User: The target is the Nudix hydrolase domain of human diphosphoinositol polyphosphate phosphohydrolase NUDT4B.

Target sequence: KKRAACLCFRSEQEDEVLLVSSSRYPDQWIVPGGGMEPEEEPGGAAVREVYEEAGVKGKLGRLLGIFEQNQDRKHRTYVYVLTVTEILEDWEDSVNIGRKREWFKVEDAIKVLQCHKPVHAEYLEKLK

Starting nanobody, numbered sequentially like the target: EVKLVESGGGLVQPGGSLRLSCAASGFTFDDPFSGWYRQTPGKQRDLVADIYDPDNINYGDSVKGRFTISRDNTKNTVYLQMNSLKPEDTAVYYCARLSLSGGKAYSYWGQGTQVTVSS

Predicted complex (target, then binder):
């Protein structure tokens, strides 16, 4: 299964990242992302997912990496960097499921992701 | 109704050139990226090229160095310049565009334009 995600940064400094609430566990934070559609390119999927889940547009930057859970190649996540240029007040997931978003300094984002989403914390560790 | 209209296909000899255009009709929109795909009968569509912004362009391995994607947002049009064409480039070429509006993303595909490379 292929997935795409973005580290959505407030600026090109890459020091503040946007996280969204988990739909299943709304008191937990995650990196926005989701499943790729058939024949969808990873960059397009990344842009689509963050627009719908986090309500942001931005300049898509570099592919940070491809992360495979359990090294089985069946579950891949393409993780891009994105610099946010526009923030919507109402977006798909806020309207439909009440999804929340919040800016975190990267160091703090790693901490809040570590317990429940250590793979997402690894995305941010790759920036270093 | 938004439609994507491909044009510029046709019959060309090996080594020749064609320029494909994909224009959106009935609507002007900002899109963060556009792409060209091609398909031969019985196979899945293959990526030919996509463009996210001027800094993020990807090409399929078999077309690198021969094809160039570009876009003109003022004309709402995406182009594919195809040089040094080979018989294996024969396919129907489709453009695809992503539109972001109202908190939702929409994918659009054209109906395709035939490119045939043959002596």
């Amino acid at each position: 299964k292929k997935r795409a995600a973005c580290l959505c940064f407030r600026s090109e400094q890459e020091d503040e990242v946007l996280l969204v609430s988990s739909s299943r566990y709304p008191d937990q934070w995650i990196v926005p992302g989701g499943g790729m559609e058939p024949e969808e390119e990873p960059g397009g999927a990344a842009v689509r997912e963050v627009y719908e889940e986090a309500g942001v547009k931005g300049k898509l930057g570099r592919l940070l990496g491809i992360f495979e859970q359990n090294q089985d190649r069946k579950h891949r996540t393409y993780v891009y960097v994105l610099t946010v240029t526009e923030i919507l007040e109402d977006w798909e997931d806020s309207v439909n499921i009440g999804r929340k978003r919040e800016w975190f300094k990267v160091e703090d984002a790693i901490k809040v992701l570590q317990c429940h989403k250590p793979v997402h914390a690894e995305y941010l560790e790759k920036l270093k | 109704e938004v439609k994507l209209v491909e044009s510029g296909g046709g019959l060309v000899q090996p080594g020749g050139s064609l320029r494909l255009s994909c224009a959106a009709s009935g609507f002007t929109f900002d899109d963060p990226f556009s792409g060209w795909y091609r398909q031969t009968p019985g196979k899945q569509r293959d990526l030919v090229a996509d463009i996210y912004d001027p800094d993020n362009i990807n090409y399929g391995d078999s077309v690198k160095g021969r094809f160039t994607i570009s876009r003109d947002n003022t004309k709402n049009t995406v182009y594919l310049q195809m040089n040094s064409l080979k018989p294996e480039d024969t396919a129907v070429y489709y453009c695809a565009r992503l539109s972001l509006s109202g908190g939702k993303a929409y994918s659009y595909w054209g109906q395709g334009t035939q490119v045939t490379v043959s002596s």

Advisor: All structures and outcomes here come from computation, not from experiment.

User: Following P32Y + D55S, how does the binder's predicted binding compare with the start?

Advisor: It is predicted to bind worse. The swaps replace a rigid CDR1 proline and remove a CDR2 charge, but neither design has a reliable pose, so contacts cannot explain the drop.

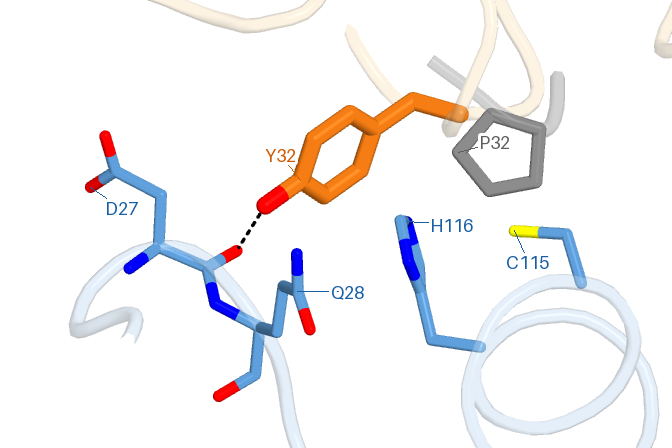
P32Y, with the old binder overlaid on the new pose, the old side chain gray, the new one orange, and target Asp27, Gln28, Cys115 and His116 blue. The close-ups each come from a single predicted structure, whose polar contacts are dashed; the discussion ignores those that don't recur across predictions.

User: What would you expect from S101W + A105D?

Advisor: Expect weaker binding, likely. CDR3 gains an aromatic ring and an acid together, and with the pose still uncertain, neither can be singled out.

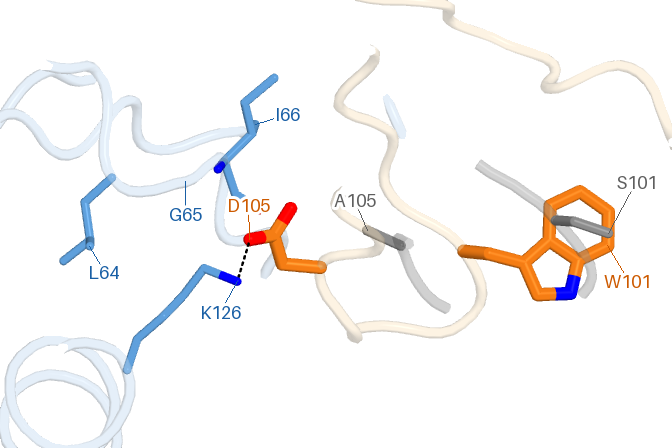
S101W + A105D, overlaid, with target Leu64, Gly65, Ile66 and Lys126.

User: Would S101D strengthen the modelled grip?

Advisor: No, predicted binding stays roughly where it was. An acid at this CDR3 position leaves the pose unresolved, and the start remains the current lead.

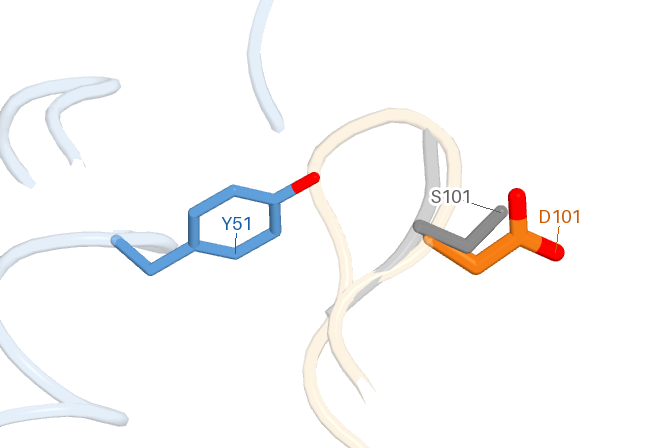
S101D with target Tyr51.

User: With P32Y + S107R, would you predict a stronger or weaker binder?

Advisor: Weaker, by prediction. This candidate pairs the CDR1 tyrosine with a CDR3 arginine and has no dependable pose to interpret. Both candidates carrying binder Tyr32 fall behind, but neither isolates it.

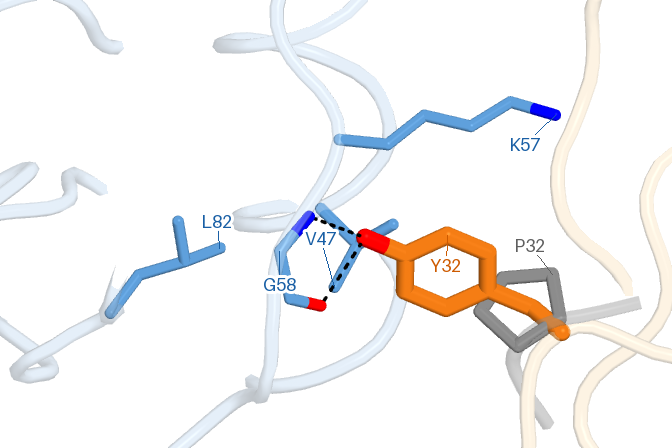
P32Y with target Val47, Lys57, Gly58 and Leu82.

User: How does K104A compare with the current lead in computed affinity?

Advisor: It is predicted to fall short. CDR3 loses a long, positively charged side chain, though no trustworthy contacts show why that matters.

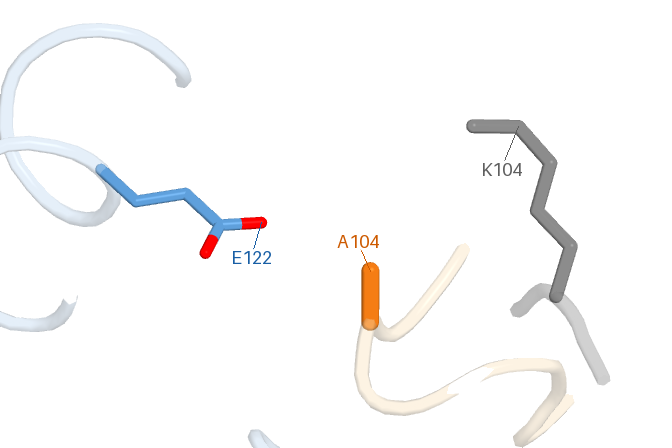
K104A, overlaid, with target Glu122.

User: Could S101I weaken the predicted interaction?

Advisor: Unlikely; it is expected to strengthen it. A credible pose now emerges, with a backbone hydrogen bond from binder Ile101 to target Tyr51, on a helix. That bond needs no particular side chain, so the branched, nonpolar isoleucine may help by shaping CDR3. This becomes the current lead.

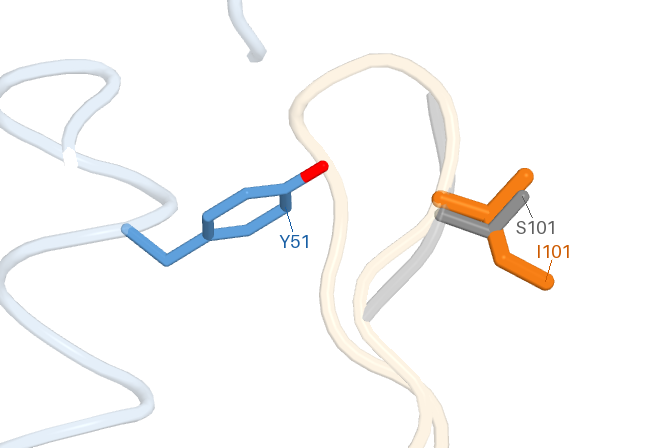
S101I with target Tyr51.

User: Following D30H, how does modelled binding compare?

Advisor: It is predicted to be far worse. In CDR1, Asp30 forms a salt bridge with target Lys57, despite lying near the like-charged target Glu86. With histidine, the binder has no reliable pose, suggesting that the attraction outweighs the repulsion. Asp30 stays.

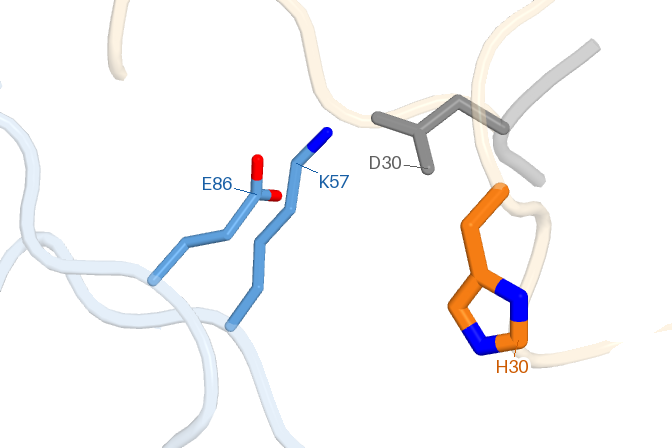
D30H with target Lys57 and Glu86.

User: What would you expect from I101E + S107W?

Advisor: Expect stronger binding, probably. In CDR3, Ser107 has no stable contact, whereas Trp107 hydrogen-bonds to target Glu40 and rests against Glu40 and Gly44. Binder Glu101 only grazes target Tyr51, in place of the backbone bond. The tryptophan plausibly helps, since a helical glycine leaves room for a broad ring, but the swaps are not separated here. Both enter the current lead.

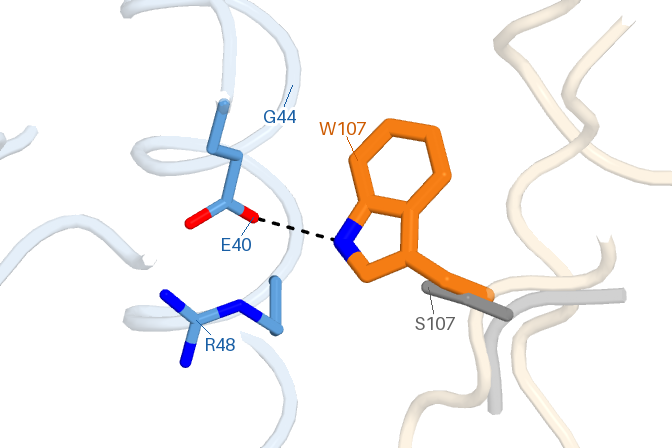
S107W with target Glu40, Gly44 and Arg48.

User: Would E101D strengthen the computed grip?

Advisor: No, predicted binding is about the same. The shorter acid turns a glancing touch on target Tyr51 into a backbone hydrogen bond, and binder Asp55 settles against target Lys59. These contacts bring no clear gain, so the current lead keeps Glu101.

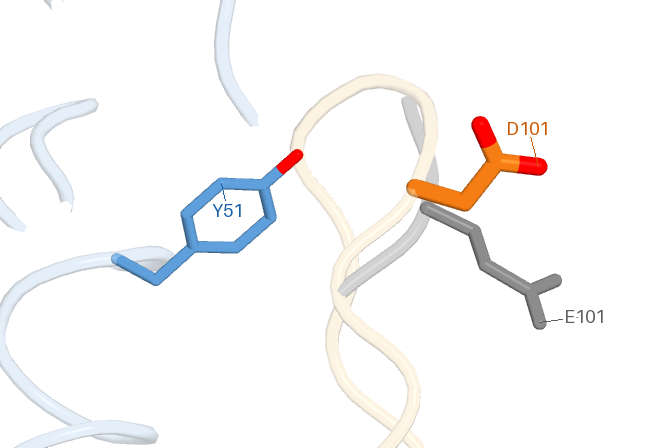
E101D with target Tyr51.

User: With F29D, would you predict a stronger or weaker binder?

Advisor: Slightly stronger, in the model. In CDR1, Phe29 has no lasting contact, and Asp29 just brushes target Lys57, whose charge may favor an acid nearby. Elsewhere, binder Phe33 gains packing against target Glu41 and Gly43. Binder Tyr52 trades target Gly43 and Gly44 for a hydrogen bond to the Gly61 backbone, while binder Asn56 loses its bond to target Leu60. The benefit may therefore be indirect. The swap is carried forward.

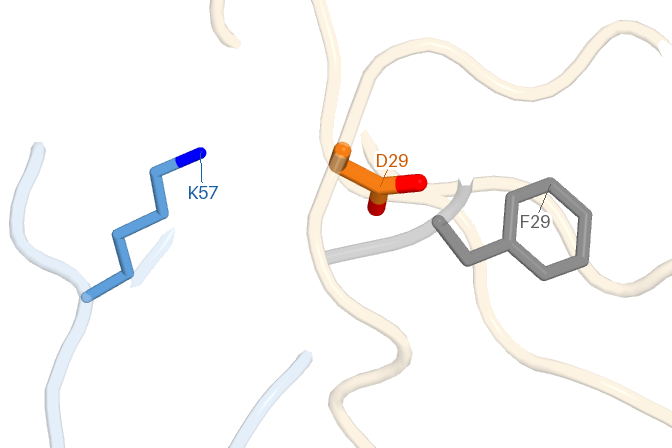
F29D, overlaid, with target Lys57.

User: How does W107Q compare with the current lead in predicted affinity?

Advisor: It falls short in the predictions. Glutamine can form hydrogen bonds, yet it keeps neither the ring's bond to target Glu40 nor its packing on Glu40 and Gly44. Binder Phe33 also loses its new packing, and binder Tyr52 returns to its earlier partners. The ring's flat surface seems to matter, and Trp107 stays.

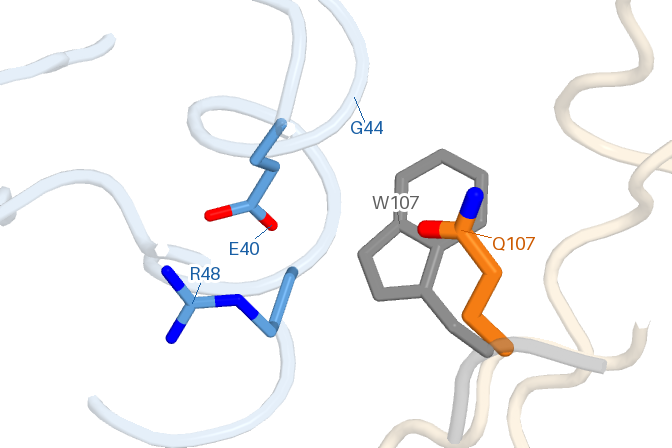
W107Q with target Glu40, Gly44 and Arg48.

User: Could G103P weaken the modelled interaction?

Advisor: Unlikely; it is expected to stay similar. The backbone of CDR3 Gly103 hydrogen-bonds to target Tyr51 and the Glu92 backbone. Proline, which lacks an amide hydrogen, only skims those residues and target Glu52. Some other contacts go too, but binder Phe33 and Asp53 engage target Leu60, and binder Pro54 meets target Gly61, perhaps compensating. The current lead is unchanged.

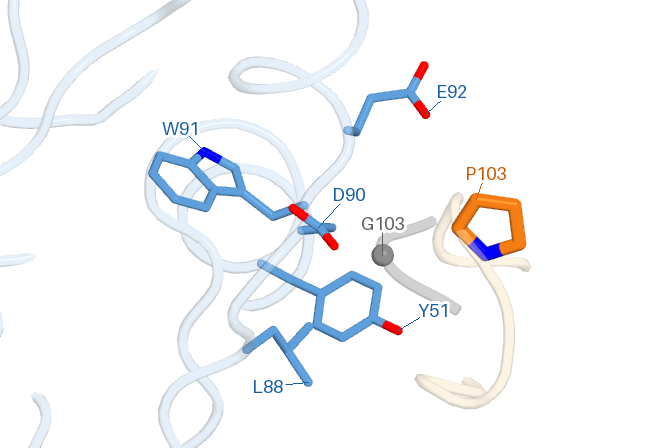
G103P with target Tyr51, Leu88, Asp90, Trp91 and Glu92.

User: Following W107R, how does computed binding compare?

Advisor: It is predicted to be far worse. The tryptophan's hold on target Glu40 and Gly44 gives way to an uncertain pose. Arginine might seem suited to an acidic neighbor, but this result and the glutamine one suggest that polar chains cannot replace the ring.

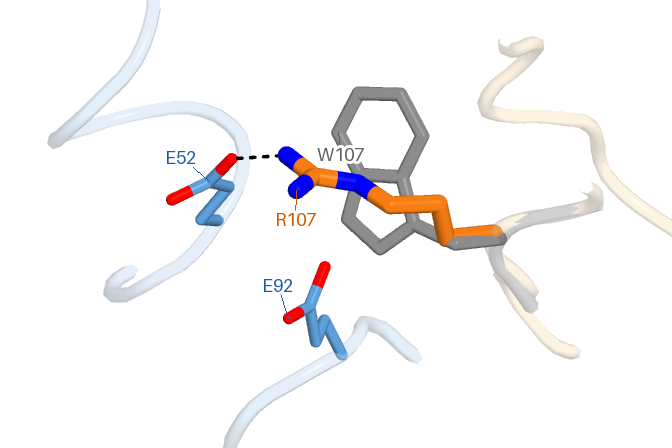
W107R, overlaid, with target Glu52 and Glu92.

User: What would you expect from K104Y?

Advisor: Expect weaker binding, likely. Tyrosine lies against target Glu92, as the CDR3 lysine does. Elsewhere, CDR2 gains contacts with target Gly43, Lys59 and Leu60 but loses its bond to Gly61, while binder Phe33 and Leu98 leave target Glu41 and Arg48, respectively. The ring may shift how the binder sits, and the swap is dropped.

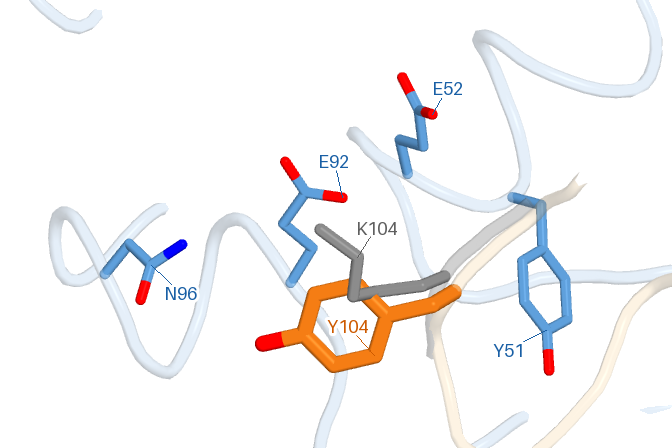
K104Y with target Tyr51, Glu52, Glu92 and Asn96.

User: Would E101W strengthen the predicted grip?

Advisor: Yes, modelled binding strengthens slightly. In the current lead, Glu101 makes a backbone hydrogen bond to target Tyr51, and Trp101 keeps it, so contacts do not explain the gain. The swap is kept. Tryptophan here also appears in the unsuccessful S101W + A105D candidate, but with a second swap and a different background.

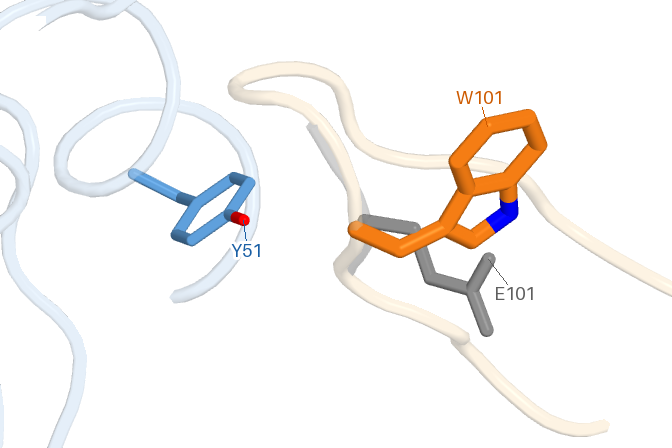
E101W with target Tyr51.

User: With G103F, would you predict a stronger or weaker binder?

Advisor: Weaker, as computed. Phenylalanine presses against target Asp90, Trp91, Glu92 and Val95 but gives up glycine's backbone bonds. Despite some new contacts elsewhere, binder Leu100 leaves target Val47, and binder Trp101 and Tyr52 lose their hydrogen bonds. Since proline is tolerated without glycine's bonds, the likelier problem is bulk displacing CDR3. Gly103 stays.

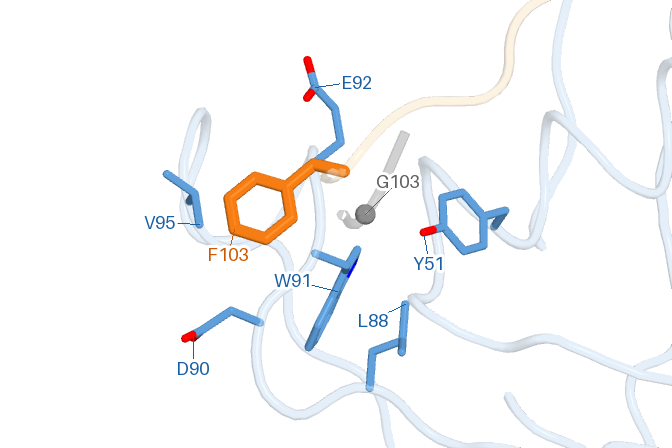
G103F with target Tyr51, Asp90, Trp91, Glu92 and Val95.

User: How does K104R compare with the current lead in modelled affinity?

Advisor: It is predicted to fall short. Arginine retains lysine's packing against target Glu92 and adds a salt bridge to it, while binder Arg45 pairs with target Glu39. However, binder Tyr37 leaves target Glu41, and binder Tyr52 loses its bond to target Gly61. Those losses may outweigh the salt bridges, which often add little when exposed to water. Lys104 stays.

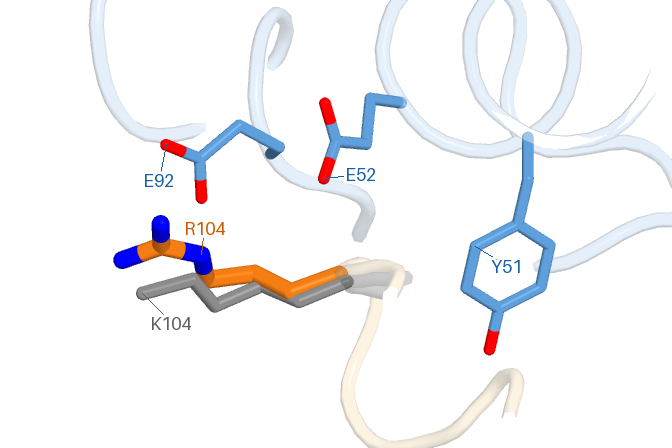
K104R with target Tyr51, Glu52 and Glu92.

User: Which candidate is best overall?

Advisor: The one carrying F29D + S101W + S107W relative to the start. It is predicted to bind far better than the starting nanobody, with a moderately confident interface.

Its sequence: EVKLVESGGGLVQPGGSLRLSCAASGFTDDDPFSGWYRQTPGKQRDLVADIYDPDNINYGDSVKGRFTISRDNTKNTVYLQMNSLKPEDTAVYYCARLSLWGGKAYWYWGQGTQVTVSS

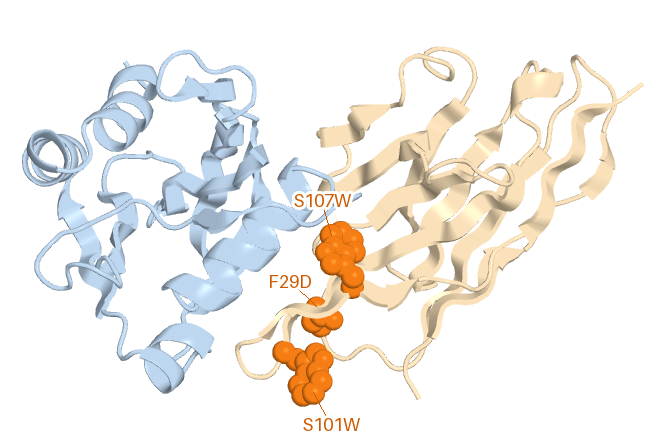
The whole final complex, with the target pale blue, the binder pale orange and the side chains that differ from the start as orange spheres.

User: What does this target want from a binder?

Advisor: The predictions favor nonpolar CDR3 side chains along the target helix from Gly43 to Glu52. Binder Leu98, Leu100 and Ala105 together cover target Val47, Arg48, Tyr51 and Glu52, while binder Trp107 lies over target Gly44 and bonds to Glu40. Binder positions 101 and 103 reach target Tyr51 through their backbones, with tryptophan slightly preferred over glutamate at 101, and glycine or proline accepted at 103. Binder Lys104 rests against target Glu92.

Outside CDR3, binder Phe33, with framework Tyr37 and Leu47, packs against target Glu41, and binder Tyr52 engages target Leu60 and Gly61. Acids near target Lys57 are favored, clearly at binder position 30 and slightly at 29.

In the binder, the predictions argue against histidine at 30, glutamine or arginine at 107, a bulky ring at 103, and alanine, tyrosine or arginine at 104. They also suggest judging any added contact by what the rest of the interface gives up for it.